Side-chain swaps in an antibody against PqqD

The target is PqqD, the pyrroloquinoline quinone biosynthesis peptide chaperone from Actinomycetes: MDESSRPELTPHVRVTFDRVREQHLLLAPEAVSVLNPTGAAVLELCDGRRSVAEIVEELRGRYEHVPPDEVAQFLARLVGKRYLEVRDA

The starting antibody Fv, numbered sequentially along each chain, is: VH: EVQLLESGPELVRLGASVKVSCKASGYSFTDYLMYWVKQSHGKSLEWIGYIDPYDGETSYNQKFKGKATLTVDKSSSTAFMHLNSLTSEDSAVYYCARALGLITDFGAMGYWGQGTSVTVSS VL: DIVMTQAAPSVPVTPGESVSISCRSSKSLEDIFVPNRLYWFLQRPGQSPQLLIYRASNRFSGVPDRFSGSGSGTAFTLRISKVEAEDVGVYYCMQSLQLPFTFGGGTKLDVK

Co-folded model of the target and the binder:
Amino acid sequence: MDESSRPELTPHVRVTFDRVREQHLLLAPEAVSVLNPTGAAVLELCDGRRSVAEIVEELRGRYEHVPPDEVAQFLARLVGKRYLEVRDA
Amino acid sequence: EVQLLESGPELVRLGASVKVSCKASGYSFTDYLMYWVKQSHGKSLEWIGYIDPYDGETSYNQKFKGKATLTVDKSSSTAFMHLNSLTSEDSAVYYCARALGLITDFGAMGYWGQGTSVTVSS
Amino acid sequence: DIVMTQAAPSVPVTPGESVSISCRSSKSLEDIFVPNRLYWFLQRPGQSPQLLIYRASNRFSGVPDRFSGSGSGTAFTLRISKVEAEDVGVYYCMQSLQLPFTFGGGTKLDVK
């Protein structure tokens, strides 16, 4: 995924926290998947306004070492599965 | 090199409490989840929970809710597990383990401590 | 909770032979992010568990290529080709599709 791409959650896809099971979830009309806390934090930044480069930079405020390739690969997988859309620059 | 060094063996009385420590080195402590795992003698492994050292977020296996409390001390790069109201069923080896990656591979326990033996005696 | 079943509690093997260890889950481990949330660990006598295979088929760093994982959905196999004496220990599978994470009962590899 290009660093200038601006990912956004596809309509009706959201990130939520299940307080009963204490787990972060990606919710879509036909799928539910458990996220680790970092994956949830990345997806919360996917608002169509931030580029991948800006998402990585915001994560550096939280994490000492942010692997840009891991972020881009994670996002690219979700674009491929249609849980994210890309708004190109 | 990633290393997790756990505290030494504990012999404790029924009804007492114990605190196991797990000192991390060789990586940025707050970047990765820390998992805790129990192994009773001659039995399989049981996942206790995780703690995110960044903000202290925890998640517990329901079996261990009320038994185990996970905390961290960022300044010493140390994770802790507190076990209360000990019974003979709590006698086990307890492991800390670090996540393999930052974003993906949730549950991948890539690096393990050496284990802390806890023995509960009457 | 997802139940992980390793039907064989032990498997005897002679050095140089190949062996397969099976693991089944009570629910498909396919995930929207990754193909399978299945992991293999080895616990040698007196040691901590160590990660061998992640996401069903990927060898962890430093793991010899005689270890390979395969399978999908609910059925998974760890294969050890040309078993060596140091491969003795208990092999556990684990799922991370949902919390709580759960392990299989273990399969002891008895190398003789």

All structures and binding effects here are computed predictions, not experimental measurements.

The first step is light-chain Phe33Val, in CDR-L1, where the ring lies against the target's Leu26, Ser33, Leu35, Phe74 and Leu78. With valine in place, predicted binding rises, and this becomes the parent sequence. Valine keeps the Phe74 contact, its backbone hydrogen-bonds to the target's Arg77, and light-chain Arg37 gains a bond to the target's Ser33. A smaller hydrophobic group may let the loop settle more comfortably.

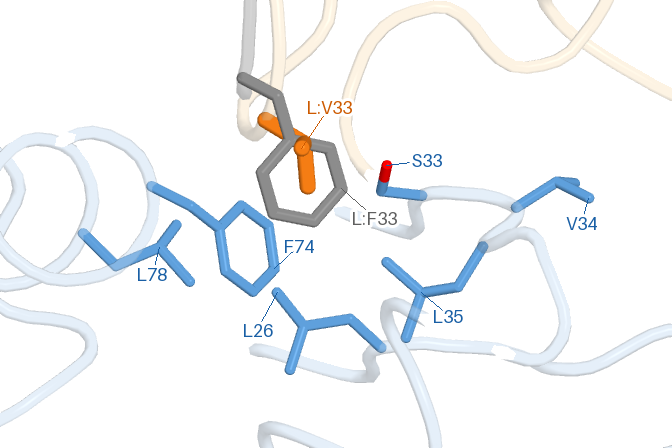
Light-chain Phe33Val, with the old side chain in gray, the new in orange, and target residues including Leu35, Phe74 and Leu78 in blue. Throughout, dashed lines are the polar contacts of just the one model drawn; the text counts only contacts that most of the models share.

Heavy-chain Asp52Phe, in CDR-H2, replaces a residue that forms a salt bridge with the target's Arg62. The modelled association seems to improve, so the swap joins the parent sequence. The ring rests on the target's Pro37, Thr38 and Tyr63. Covering this largely nonpolar patch is probably worth more than the ion pair, which must compete with water.

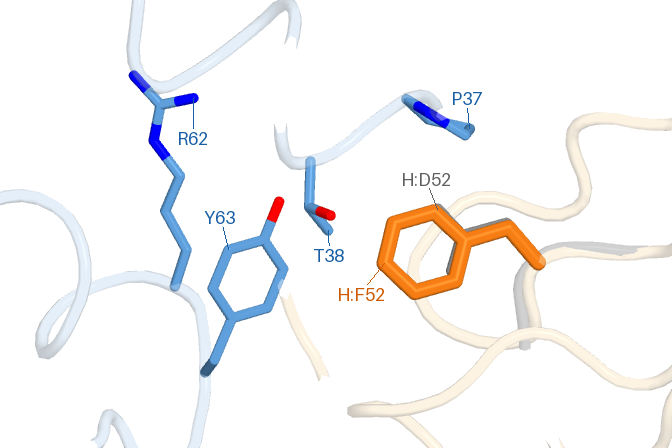
Heavy-chain Asp52Phe beside the target's Pro37, Thr38, Arg62 and Tyr63.

Next come heavy-chain Glu57Lys/Thr104Pro and light-chain Leu99Val. Glu57 hydrogen-bonds to the target's His24 and touches Pro37. Thr104, in CDR-H3, bonds to the target's Glu70 through backbone and side chain and touches Phe74, while Leu99 only grazes the target. Per the model, the trio probably lowers affinity sharply, and it is discarded. Lysine finds no steady partner, valine remains peripheral, and proline, lacking an amide hydrogen, loses the Glu70 bonds. Either heavy-chain swap could explain the drop.

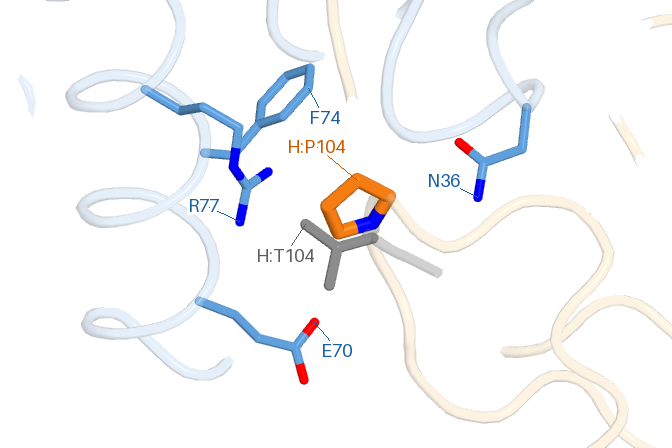
Heavy-chain Thr104Pro near the target's Asn36, Glu70 and Phe74.

Heavy-chain Ser28Thr/Tyr54Asp/Thr104Gly changes Thr104 again, along with a CDR-H1 serine bonded to the target's Glu64 and a tyrosine lying on its Arg62 and Tyr63. Predicted binding falls, and the parent sequence stays. Asp54 and neighbouring Asp55 both pair with Arg62, but Thr28 loses the hydrogen bond, and Gly104 gives up Glu70 and Phe74 for a backbone bond to the target's Asn36. The new salt bridges apparently cannot cover the losses.

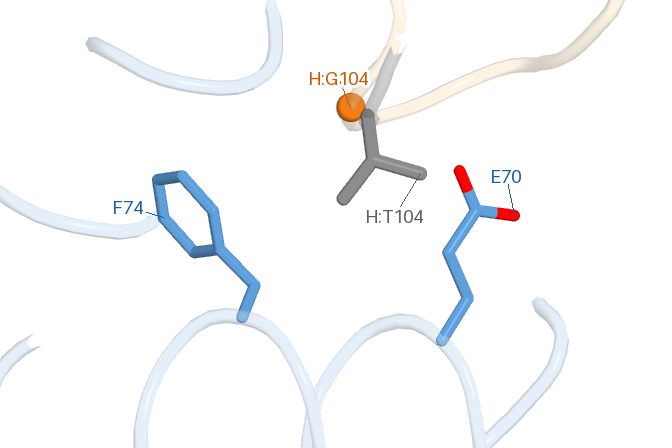
Heavy-chain Thr104Gly beside the target's Glu70 and Phe74.

Heavy-chain Leu102Ser alters a CDR-H3 residue that touches the target's Thr38, Tyr63 and Val66 and makes backbone bonds to Thr38 and Glu70. The computed association seems to deteriorate greatly, and leucine is retained. Serine makes only glancing contact and loses both bonds. Leucine's nonpolar bulk probably fills this site and holds the backbone in position too.

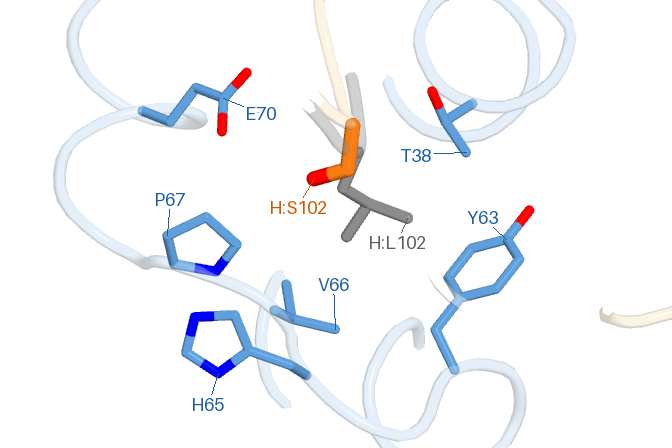
Heavy-chain Leu102Ser among the target's Thr38, Tyr63, Val66 and Glu70.

The following step combines heavy-chain Ser28Arg/Leu102Gly with light-chain Leu97Asn. It removes the same leucine, the serine bonded to the target's Glu64, and a CDR-L3 leucine that brushes its Val34. The model suggests lower affinity, so none is kept. Arg28 gains a salt bridge to Glu64 and Asn97 stays marginal, while Gly102 makes only a backbone bond to the target's Asn36. Given the previous step, losing Leu102 is the likeliest cause.

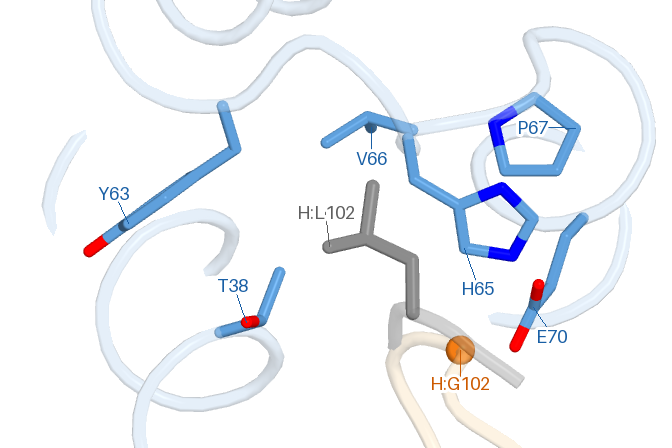
Heavy-chain Leu102Gly near the target's Thr38, Tyr63 and Val66.

Heavy-chain Tyr54Asn tests the ring lying on the target's Arg62 and Tyr63. With asparagine in place, predicted binding stays level, and the parent sequence is unchanged. Asparagine still touches Tyr63 and hydrogen-bonds to the Arg62 backbone, so a polar contact can apparently stand in for the ring.

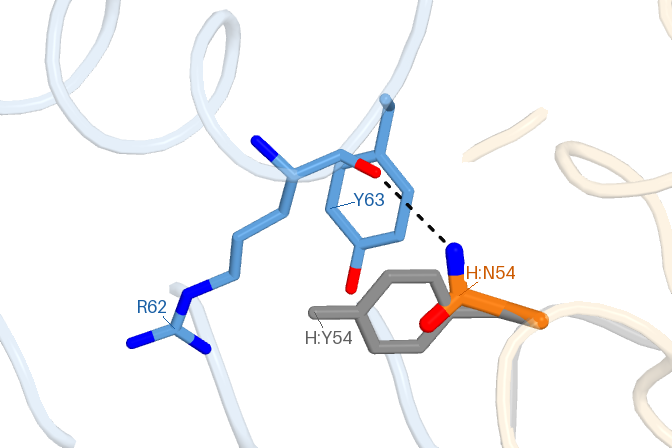
Heavy-chain Tyr54Asn beside the target's Arg62 and Tyr63.

Heavy-chain Asp31Glu lengthens a CDR-H1 residue that touches the target's Tyr63 and Glu64 and bonds to the backbone of Glu64 and His65. The modelled association seems to weaken, so aspartate stays. Glutamate loses the His65 bond and puts its charge close to Glu64, while heavy-chain Leu102 shifts off the target's Thr38 and Val66. The shorter acid probably suits the spacing of these backbone groups.

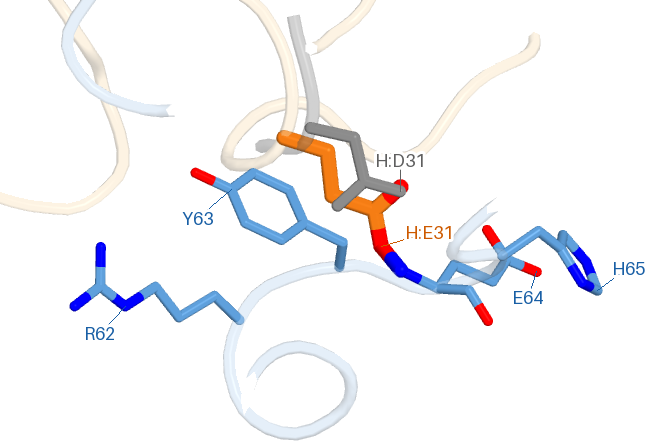
Heavy-chain Asp31Glu near the target's Tyr63, Glu64 and His65.

Heavy-chain Thr104Ile removes the hydroxyl bonded to the target's Glu70, next to Phe74. Per the model, this probably leaves affinity unaltered, and it is not adopted. Isoleucine keeps the backbone bond and lies against the target's Glu70, Gln73 and Phe74. The hydroxyl therefore looks replaceable, perhaps because added packing offsets its loss.

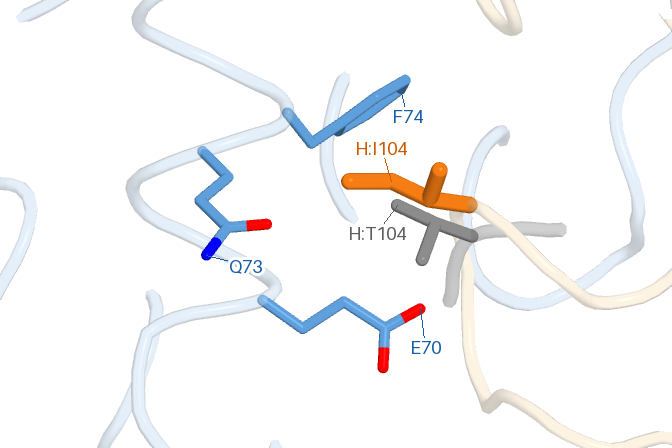
Heavy-chain Thr104Ile beside the target's Glu70, Gln73 and Phe74.

Heavy-chain Gly101Ser now comes with light-chain Ile32Val/Phe60Ala. Gly101 skims the target's Glu70, Ile32 touches its Leu26, Ala31, Ser33 and Tyr83, and Phe60, in CDR-L2, has no stable contact. Predicted binding rises, and all three enter the parent sequence. Ser101 still only skims Glu70, Val32 keeps just Ala31 and Tyr83, and Ala60 remains out of contact. The contacts do not explain the gain, and no single swap can be credited.

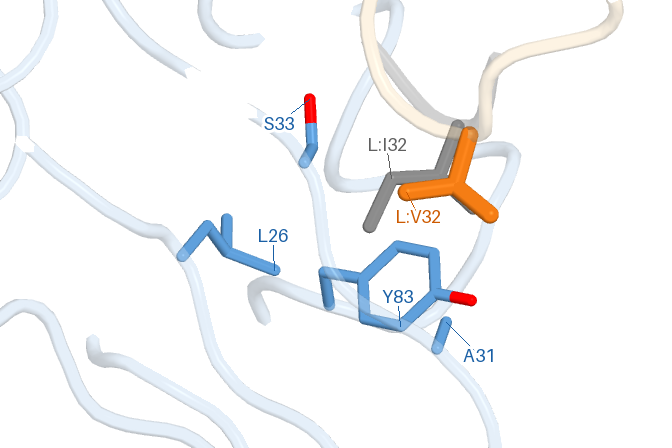
Light-chain Ile32Val among the target's Leu26, Ala31, Ser33 and Tyr83.

Light-chain Val32Tyr enlarges that valine beside the target's Ala31 and Tyr83. The computed association seems to hold, and valine remains. Tyrosine keeps both contacts, reaches the target's Lys81 and makes a backbone bond to Arg77. There appears to be room here, but little reward for filling it.

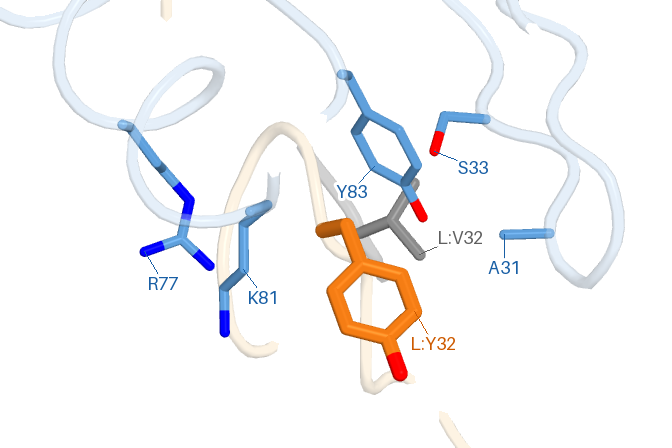
Light-chain Val32Tyr near the target's Ala31, Arg77, Lys81 and Tyr83.

Heavy-chain Ser28Asn/Leu33Asp and light-chain Leu99Pro replace the serine bonded to the target's Glu64, a leucine resting on its Pro37, and the peripheral CDR-L3 leucine. The model points to lower affinity, and the set is dropped. Asn28 loses the hydrogen bond, Asp33 leaves Pro37 to bond with the target's Asn36, and Pro99 meets its Gln23 and Val34. Putting a charge beside nonpolar Pro37 may be costly, though this step cannot isolate it.

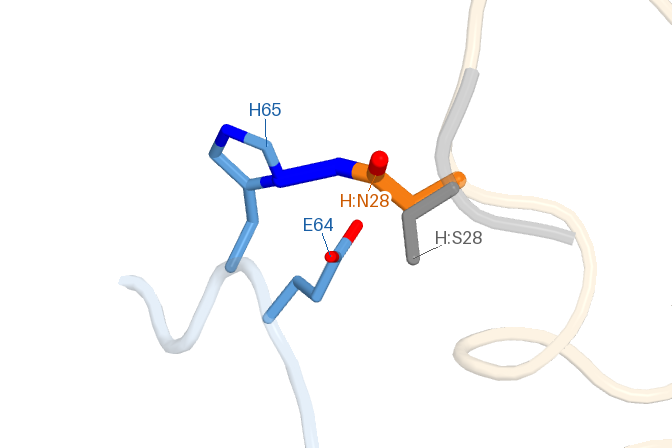
Heavy-chain Ser28Asn beside the target's Glu64 and His65.

Heavy-chain Ser28Gln/Ile103Met/Phe106Trp changes that serine and two CDR-H3 residues. Ile103 sits against the target's Val42, Glu70, Val71 and Phe74, with backbone bonds to Asn36 and Glu70, while Phe106 covers its Val34, Leu35 and Asn36. With these in place, predicted binding falls, so the parent sequence stands. Gln28 leaves the target, Met103 touches more residues but loses the Asn36 bond, and Trp106 finds no new partners. The lost hydrogen bonds may outweigh the added bulk.

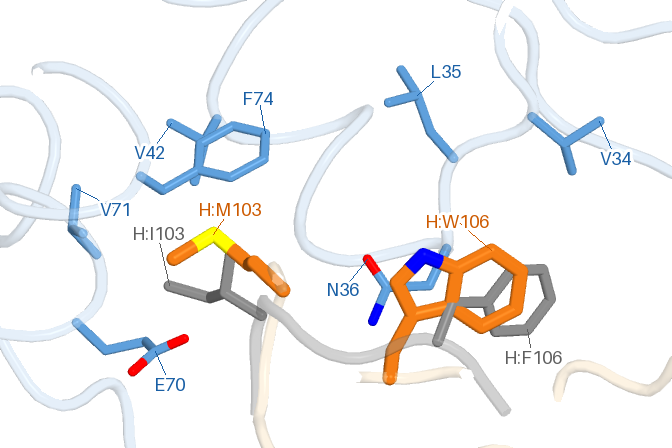
Heavy-chain Ile103Met/Phe106Trp near the target's Val34, Leu35, Asn36, Val42, Val71 and Phe74.

Heavy-chain Leu102Ala/Ile103Met and light-chain Leu99Ile alter the leucine on the target's Tyr63 and Val66, the isoleucine just described, and the peripheral leucine. The modelled association seems to deteriorate severely, and the swaps are set aside. Ala102 keeps only its backbone bond to the target's Thr38, and Ile99 touches Val34. Met103 moves over to the target's Thr38, Tyr63 and Pro67, and both it and heavy-chain Thr104 lose their bonds to Glu70. Methionine seems to slide into the space leucine vacates, leaving its own pocket empty.

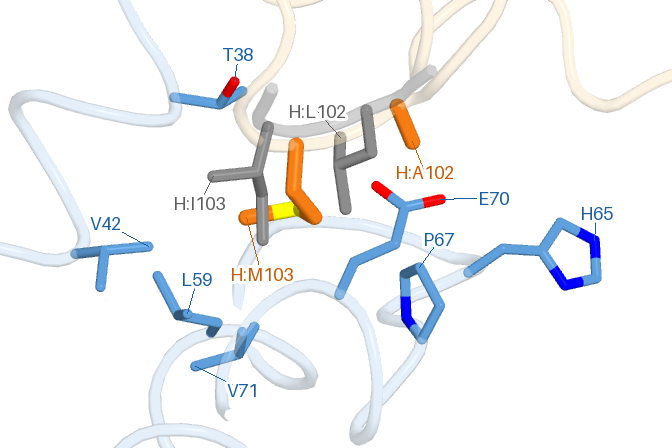
Heavy-chain Leu102Ala/Ile103Met among the target's Thr38, Val42, Pro67, Glu70 and Val71.

Heavy-chain Tyr50Thr/Phe52Tyr/Thr104Arg changes two rings on the target's Pro37 and the threonine at its Glu70 and Phe74. Per the model, this probably lowers affinity, and nothing is carried forward. Thr50 loses contact, whereas Tyr52 adds hydrogen bonds to the target's Thr38 and Tyr63, and Arg104 adds one to Gln73. Uncovering Pro37 is a plausible cost, although the other swaps may contribute.

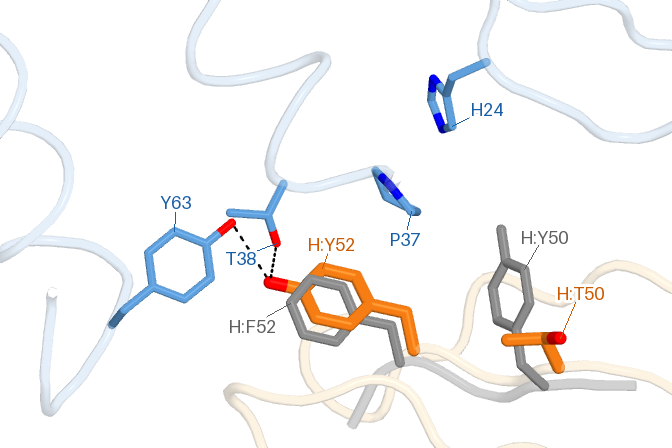
Heavy-chain Tyr50Thr/Phe52Tyr around the target's Pro37, Thr38 and Tyr63.

Light-chain Val32Ile restores the original residue beside the target's Ala31 and Tyr83. Predicted binding stays level, and the parent sequence keeps valine. Isoleucine regains the target's Leu26 and Ser33 without evident benefit. This suggests that the earlier three-swap gain owes more to heavy-chain Ser101, light-chain Ala60 or both.

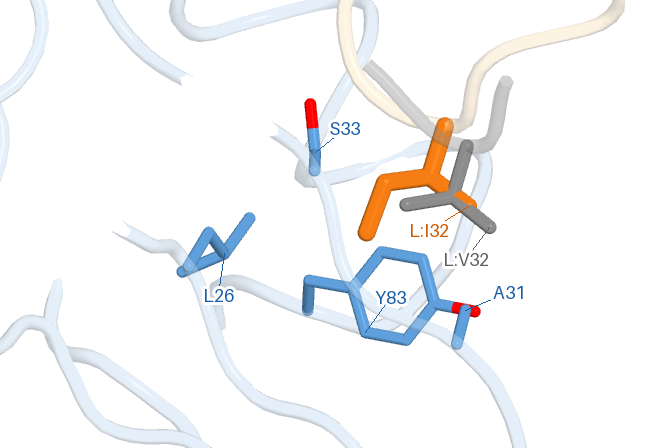
Light-chain Val32Ile beside the target's Leu26, Ala31, Ser33 and Tyr83.

Heavy-chain Leu102His replaces the leucine that lies on the target's Tyr63 and Val66 and bonds through its backbone to Thr38. The computed association seems to weaken, so leucine stays. Histidine makes backbone bonds to the target's Thr38 and Glu70 and touches Thr38, Tyr63 and Pro67, but misses Val66. A flat, polar ring probably fits this site less well than a branched hydrocarbon.

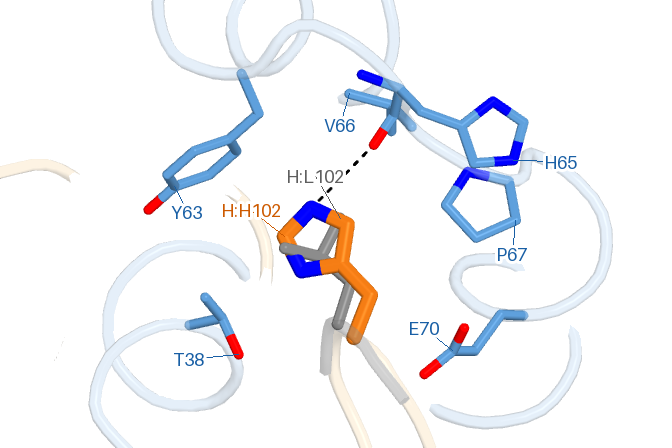
Heavy-chain Leu102His among the target's Thr38, Tyr63, Val66 and Pro67.

Light-chain Pro35Leu changes a CDR-L1 residue in slight contact with the target's Arg77. The model indicates that affinity is probably unaltered, and proline is kept. Leucine merely brushes the target's Lys81, as suits a position at the rim.

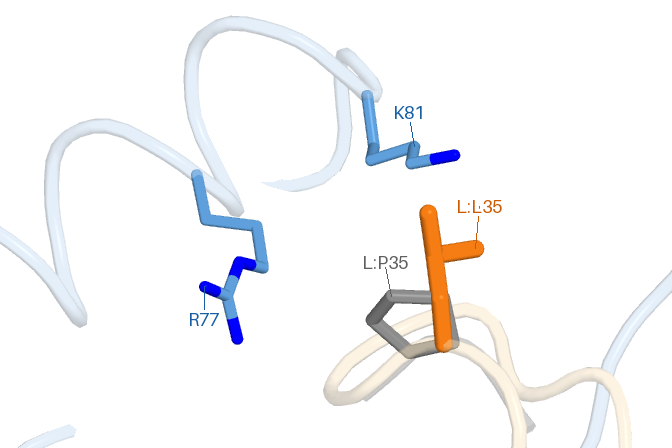
Light-chain Pro35Leu near the target's Arg77 and Lys81.

The best design carries heavy-chain Asp52Phe/Gly101Ser and light-chain Ile32Val/Phe33Val/Phe60Ala, and is predicted to bind far better than the starting antibody. Its sequence is: VH: EVQLLESGPELVRLGASVKVSCKASGYSFTDYLMYWVKQSHGKSLEWIGYIFPYDGETSYNQKFKGKATLTVDKSSSTAFMHLNSLTSEDSAVYYCARALSLITDFGAMGYWGQGTSVTVSS VL: DIVMTQAAPSVPVTPGESVSISCRSSKSLEDVVVPNRLYWFLQRPGQSPQLLIYRASNRASGVPDRFSGSGSGTAFTLRISKVEAEDVGVYYCMQSLQLPFTFGGGTKLDVK

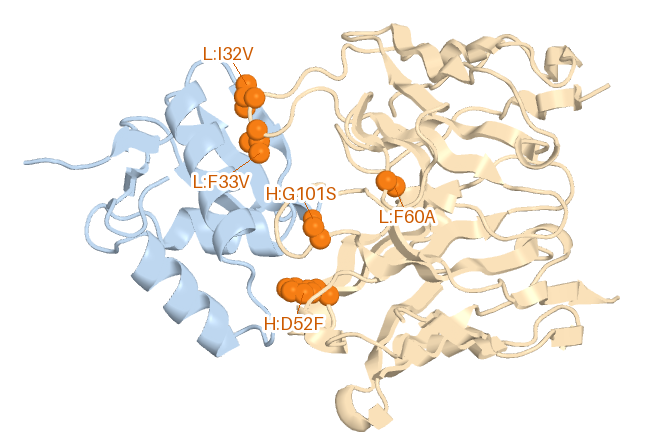
The final complex, with the target in pale blue, the binder in pale orange, and side chains that differ from the start as orange spheres.

Against this target, the predictions favor a hydrophobic CDR-H3 tip with a hydrogen-bonded backbone. The clearest preference is heavy-chain Leu102 on the target's Tyr63 and Val66, since every smaller or more polar replacement comes with weaker predicted binding. Beside it, Ile103 fills the site at the target's Val42, Val71 and Phe74, and position 104 accepts threonine or isoleucine, both keeping the backbone bond to Glu70. Heavy-chain Phe106 covers the target's Val34 to Asn36.

The target's Pro37 favors nonpolar cover, from heavy-chain Phe52 and probably Leu33 and Tyr50. Near its Glu64, short polar residues are preferred: heavy-chain Asp31 and, less certainly, Ser28. Light-chain position 33 favors valine over phenylalanine, while light-chain 32 and 35 and heavy-chain 54 tolerate some variation. The predictions argue against shrinking heavy-chain Leu102, lengthening the acid at heavy-chain 31, or giving up nonpolar packing for extra salt bridges and hydrogen bonds.